# Side-chain swaps in a minibinder against the transcriptional activator LysR

The site on LysR, a transcriptional activator protein from Pseudomonadota, posed a problem of mixed chemistry. Its helices and loops placed leucines and aromatic rings beside charged side chains, so a binder had to cover nonpolar surface while leaving charges paired or exposed to water.

Target sequence: MKLRHLEIFYAVMTCGSLSRAAEALNISQPAASKALKSAEMRLGFTLFQRVRGKLLPTSEAITLFEKAQSIYQDLDNLRLLADNLARDPRAKITLGWSAKPGG

Starting minibinder, 69 residues: MLAMLREFRDDFREEVGTETPVARELLAFIDRYERKIIARGGKASRMDVLALVLLIIMQLTEANRRANN

All structures and changes in binding described here were computed, not measured. Each round was compared with the parent sequence, the best design up to that point.

Round 1. Arg46→Lys + Glu62→Pro, both in binder helix 3, ranked worse than the starting design. Neither design could be placed reliably on the target, so contacts offered no explanation. Proline tends to disrupt helices, but its effect was not separated from that of the lysine.

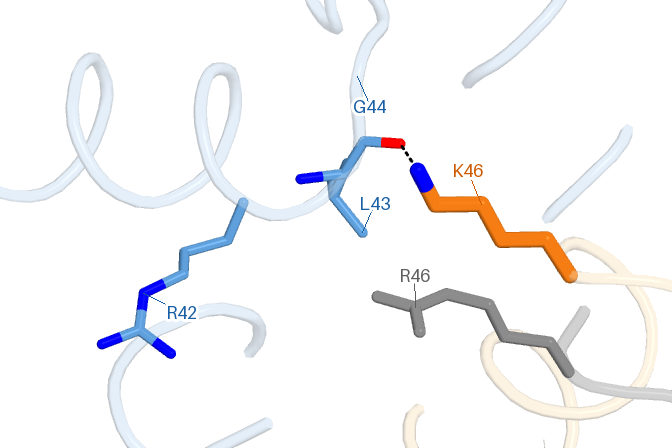
Arg46→Lys near target Arg42, Leu43 and Gly44, with the old side chain in gray, the new in orange and target residues in blue. Each close-up shows one of several predicted models, with close polar atoms joined by dashes; a bond that most other predictions lack is treated as absent in the text.

Round 2. Leu55→Arg, in helix 3, was predicted to be beneficial. The binder now had a defined position, with Arg55 against target Ala68, Ile71 and Tyr72. Arginine may have suited this patch by laying its hydrocarbon stem on nonpolar surface while keeping its charge in water. The swap was carried forward.

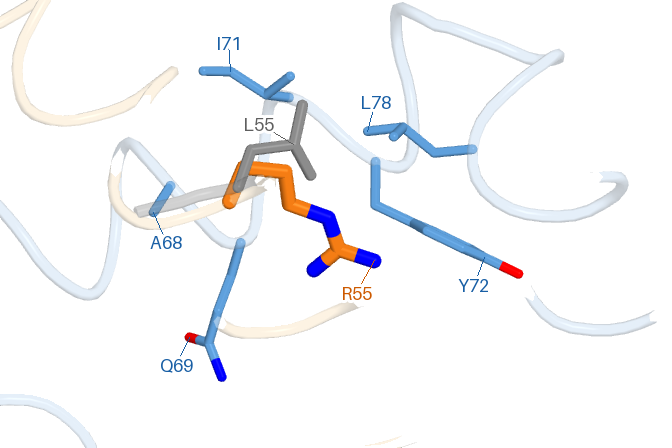
Leu55→Arg near target Ala68, Ile71 and Tyr72, with the old binder superimposed on the new pose.

Round 3. Ile57→Val, in helix 3, was predicted to be neutral and was not kept. Isoleucine had touched target Leu3, Leu6, Glu7 and Tyr10, whereas the shorter valine reached only Leu6 and Glu7. Binder Asp11 also lost its hydrogen bond to the backbone of target Leu3. These losses apparently cost little.

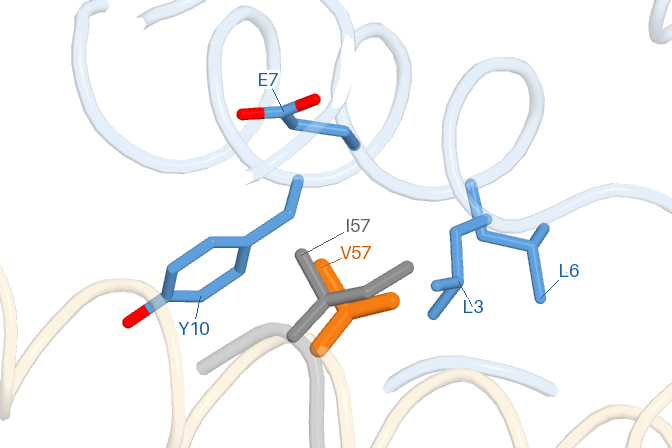
Ile57→Val with target Leu3, Leu6, Glu7 and Tyr10.

Round 4. Asp11→Pro + Val53→Ile was predicted to destabilize the complex, and the variant had no reliable placement. In helix 1, Asp11 had formed a salt bridge with target Lys2 and a hydrogen bond to the Leu3 backbone; in helix 3, Val53 had rested on target Leu6. Proline lacks aspartate's carboxylate and can distort a helix, a plausible cause, although neither swap was tested alone.

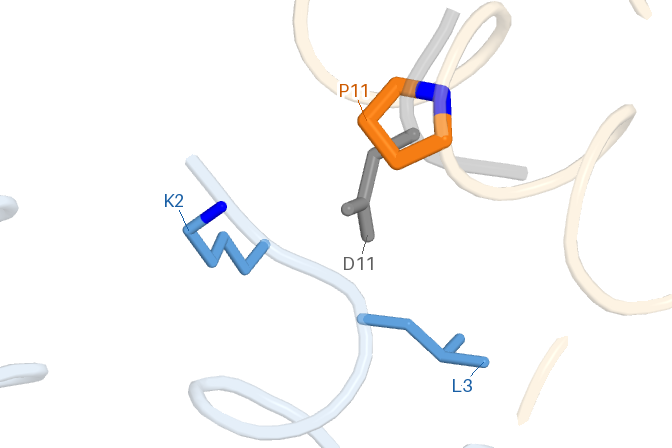
Asp11→Pro beside target Lys2 and Leu3.

Round 5. Leu54→Tyr, in helix 3, ranked far worse. Leucine had occupied a hydrophobic pocket formed by target Leu6, Phe9, Leu64, Phe65 and Ala68, and with tyrosine the binder no longer docked convincingly. The ring was probably too bulky, and burying its hydroxyl may have added to the cost.

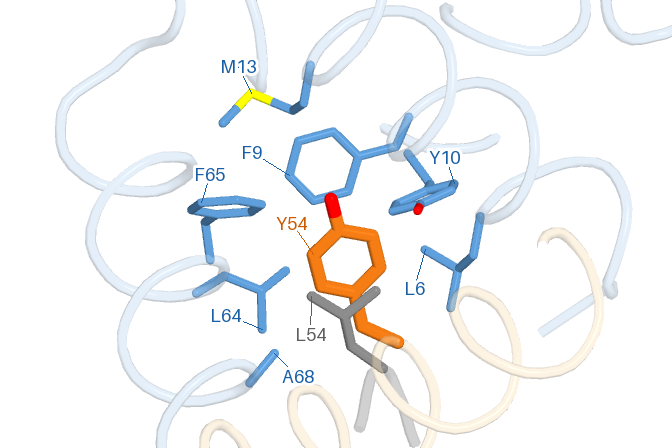
Leu54→Tyr among target Leu6, Phe9, Leu64, Phe65 and Ala68.

Round 6. Glu15→Phe + Asn68→Tyr left the ranking about the same and was not adopted. Binder position 15, in helix 1, stayed against target Leu3 and exchanged target Gly96 for Ala99. Position 68, at the end of helix 3, made no lasting contact in either form. Packing elsewhere was both gained and lost, with no evident net benefit.

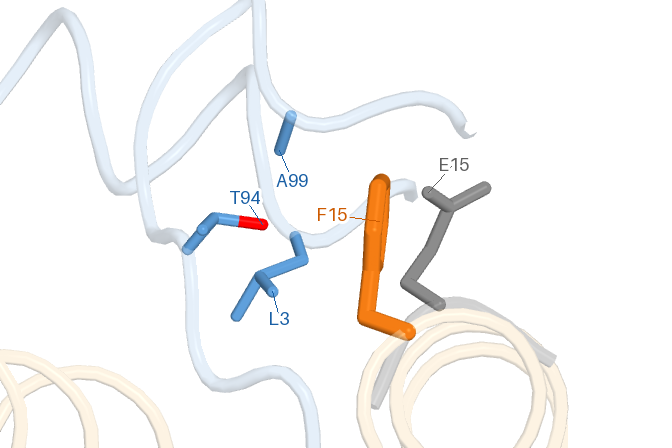
Glu15→Phe near target Leu3, Thr94 and Ala99, with the old binder superimposed on the new pose.

Round 7. Leu52→Phe, in helix 3, ranked far better and entered the parent sequence. Both side chains lay against target Ile71, but the binder shifted, and its Glu15, Leu50 and Leu54 lost contact with target Leu3, Phe45 and Leu6, respectively. The broader ring may have seated the helix more favorably, although the contacts alone did not explain so large a gain.

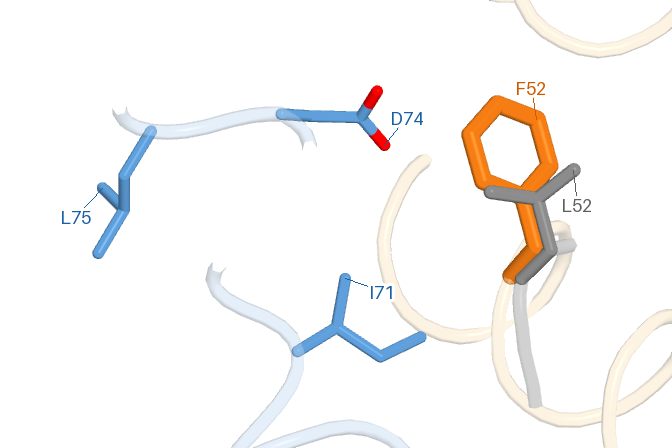
Leu52→Phe with target Ile71, Asp74 and Leu75.

Round 8. Ala23→Phe, in helix 2, was predicted to be harmful. Neither residue touched the target consistently, yet the binder moved. Despite some new packing elsewhere, binder Glu7 lost its salt bridge to target Arg42 and its hydrogen bond to the Met1 backbone. The added bulk may have acted indirectly, by disturbing the binder's own helices.

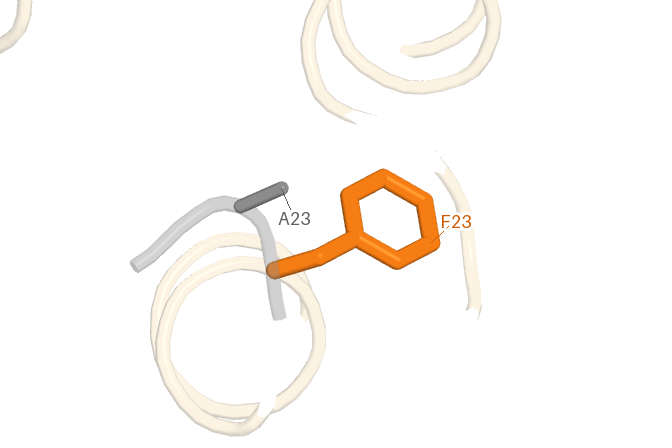
Ala23→Phe, with no target residue near enough to be drawn.

Round 9. Leu60→Val, in helix 3, was predicted to be deleterious. Leucine had only grazed target Leu3, whereas valine met target Ile93 and Leu95, and further contacts appeared elsewhere. These gains did not account for the decline; valine's lower preference for helices was one possible cause.

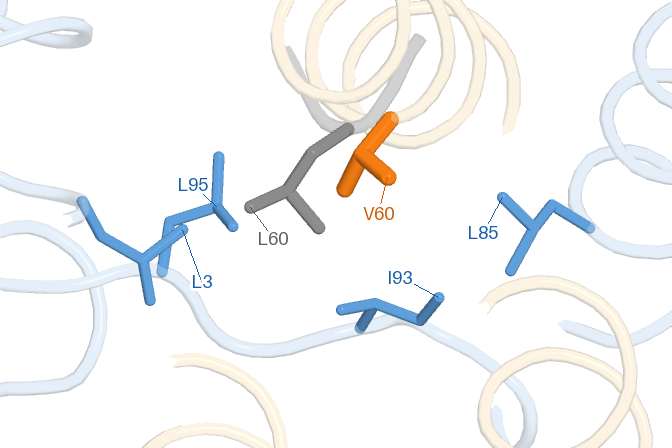
Leu60→Val with target Leu3, Leu85, Ile93 and Leu95.

Round 10. Lys36→Ser, in helix 2, was predicted to be harmless but was not retained. Neither side chain engaged the target steadily. The binder shifted and its Ile57 parted from target Tyr10, a contact that had also seemed dispensable in round 3.

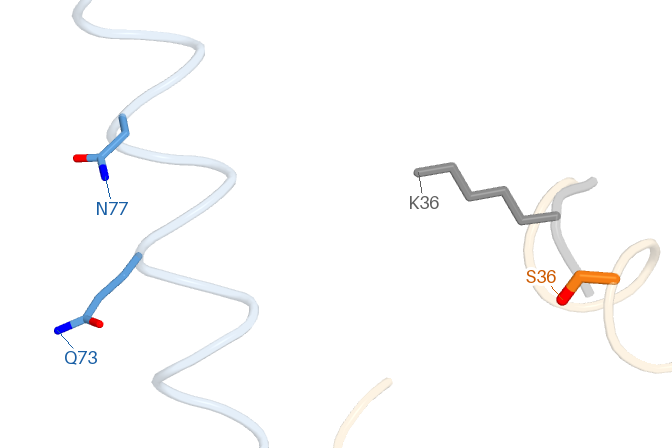
Lys36→Ser near target Gln73 and Asn77.

Round 11. With Phe12→Tyr, in helix 1, the design ranked about level with the parent sequence, which stayed in place. Either ring rested on target Leu3, suggesting that the hydroxyl was tolerated without being useful. Extra packing elsewhere, including binder Met47 on target Thr63, brought no clear advantage.

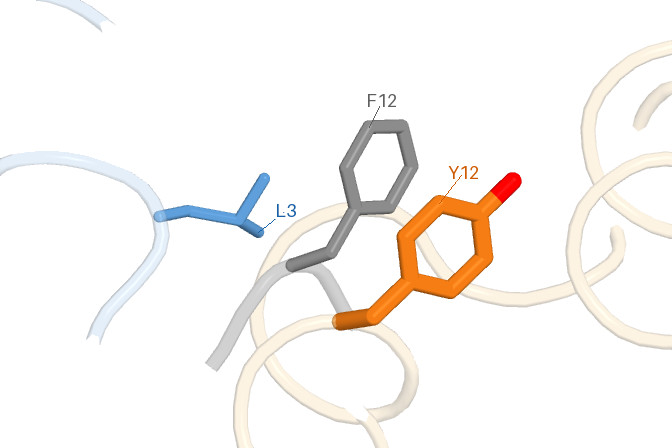
Phe12→Tyr beside target Leu3.

Round 12. Arg55→Gln ranked worse. In this parent sequence the arginine touched only target Ile71, while glutamine reached Ala68, Ile71 and Tyr72, so breadth of contact did not explain the result. Since leucine had also ranked below arginine, length or positive charge may have mattered here, although no salt bridge was seen.

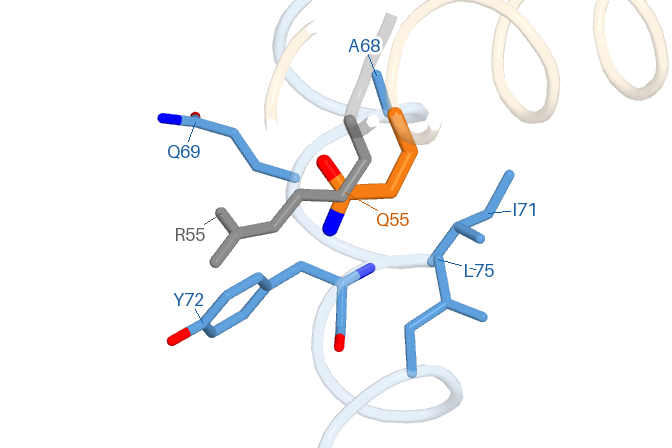
Arg55→Gln with target Ala68, Ile71 and Tyr72.

Round 13. Met58→Tyr, in helix 3, was predicted to be strongly deleterious. Methionine had fitted among target Tyr10, Phe65, Ala68 and Gln69, of which tyrosine kept only Tyr10. The binder shifted, its Leu54 losing target Leu64 and its Ile57 and Thr61 losing target Tyr10. A rigid ring probably could not follow the contour that the flexible methionine filled.

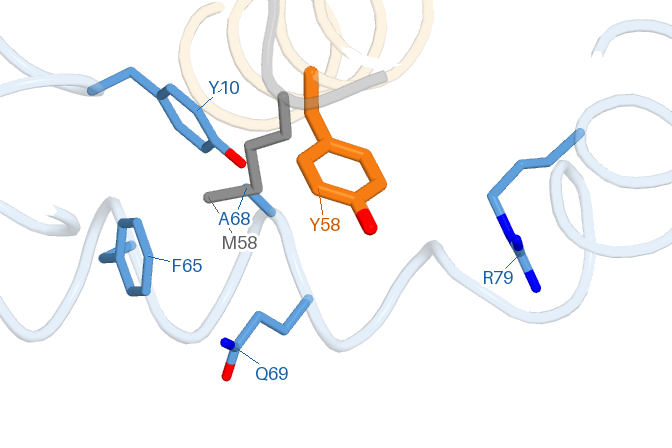
Met58→Tyr among target Tyr10, Phe65, Ala68 and Gln69.

Round 14. Val22→Leu, in helix 2, was predicted to be neutral and was set aside. Valine had brushed target Ile93, and leucine found no steady partner, while binder Leu50 regained target Phe45. Position 22 appeared too peripheral for this conservative swap to matter.

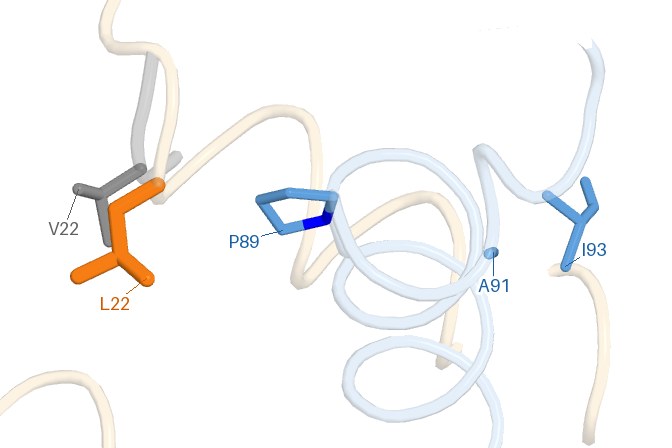
Val22→Leu near target Pro89, Ala91 and Ile93.

Round 15. Leu50→Tyr, in helix 3, ranked about the same and was not carried forward. Tyrosine preserved the packing against target Met1 and Leu43 and added a hydrogen bond to the Arg42 backbone. Binder Arg46, however, lost its own bond to that backbone and its packing on target Leu43, so one interaction seemed to replace another.

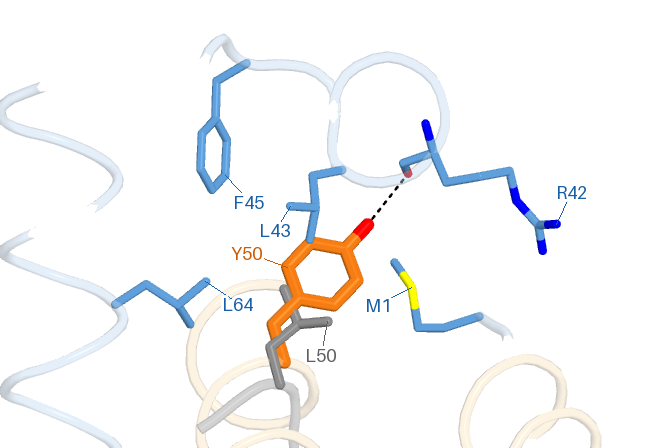
Leu50→Tyr with target Met1, Arg42, Leu43 and Phe45.

Round 16. Val53→Ala + Ile57→Val was predicted to stabilize the complex, and both swaps joined the parent sequence. Position 53 drew back to a slight contact with target Leu6, and position 57 kept target Leu6 and Glu7 while releasing Leu3 and Tyr10. Binder Leu54 regained target Leu6 and binder Leu60 settled on target Leu3, although binder Met58 lost target Gln69. Smaller side chains may have let their neighbors on helix 3 pack more closely. Ile57→Val alone had been neutral, but in an earlier parent sequence, so the gain could not be assigned to either swap.

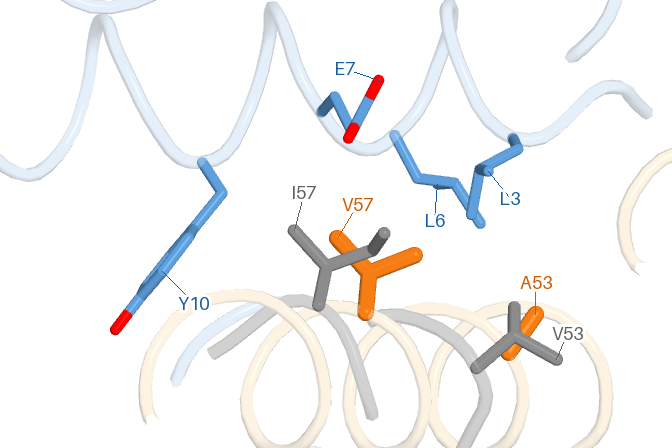
Val53→Ala + Ile57→Val with target Leu3, Leu6, Glu7 and Tyr10.

Round 17. Phe29→Ile + Leu54→Phe was predicted to be harmful. In helix 2, Phe29 had covered target Leu75, Asn77 and Leu78, whereas isoleucine reached only Leu75. Phe54 kept the leucine's partners and added target Tyr10, and the binder shifted. Crowding of the pocket would agree with round 5, but the reduced coverage at position 29 could also have been responsible.

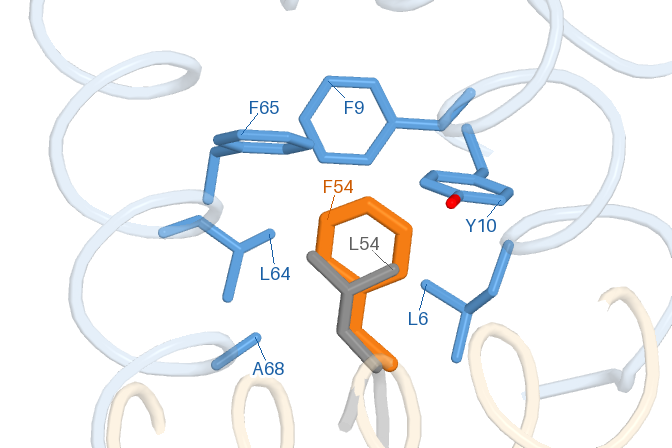
Leu54→Phe among target Leu6, Phe9, Tyr10, Leu64, Phe65 and Ala68.

Round 18. Arg46→Ser + Met58→Gly ranked worse. Arginine had hydrogen-bonded to the backbone of target Arg42 and Leu43 and lain against Leu43; serine held none of these contacts. Glycine gave up the methionine's packing on target Phe65 and Ala68 and scarcely reached Tyr10, and the binder moved. Either loss, or glycine's tendency to loosen helices, could have contributed.

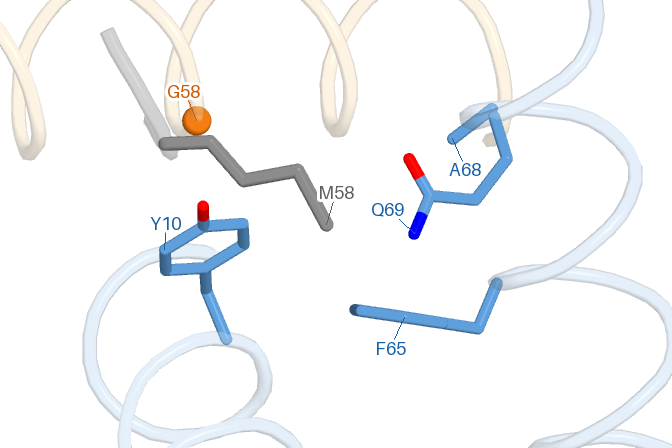
Met58→Gly with target Tyr10, Phe65, Ala68 and Gln69.

Round 19. Gln59→Val, in helix 3, was predicted to be neutral, and the parent sequence was retained. Glutamine had only skimmed target Leu78 and valine made no persistent contact, so little appeared to depend on this side chain.

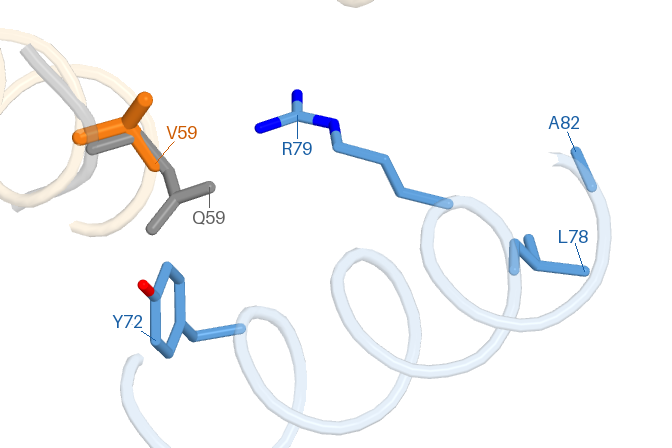
Gln59→Val near target Tyr72, Leu78, Arg79 and Ala82.

The best design overall came from round 16 and carried Leu52→Phe + Val53→Ala + Leu55→Arg + Ile57→Val. It ranked far better than the starting design, and its interface was predicted with confidence.

Final sequence: MLAMLREFRDDFREEVGTETPVARELLAFIDRYERKIIARGGKASRMDVLAFALRIVMQLTEANRRANN

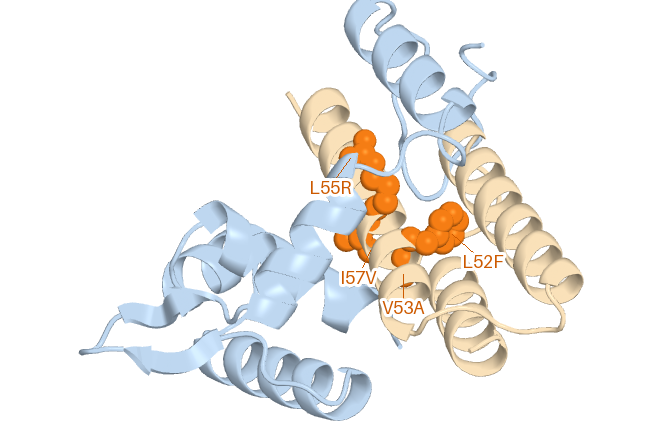
The whole final complex, with the target in pale blue, the binder in pale orange and side chains that differ from the start as orange spheres.

The predictions favored an interface carried by binder helix 3. Its center called for nonpolar, nonaromatic side chains: Leu54 in the pocket of target Leu6, Phe9, Leu64, Phe65 and Ala68, and flexible Met58 against target Tyr10, Phe65 and Ala68. Beside them, the small pair Ala53 and Val57 was preferred over target Leu6. Arginine ranked above leucine and glutamine at binder position 55, near target Ile71, and leucine above valine at position 60. Phenylalanine at position 52 gave a large predicted gain, although it was not among the steady contacts of the final complex.

Around this center, the modelled interface paired binder Glu7, Asp11 and Asp48 with target Arg42, Lys2 and Lys67, respectively, while binder Arg46 hydrogen-bonded to the target backbone. Binder Phe8 and Phe12 covered target Leu3, and binder Phe29 covered target Leu75 and Leu78.

The predictions most strongly disfavored tyrosine at binder positions 54 and 58, and also disfavored phenylalanine at position 23. Paired swaps that put proline or glycine into a helix ranked worse as well. Added contacts often brought no benefit, and the predictions appeared to favor side chains that fitted the available space over those that simply touched more of the target.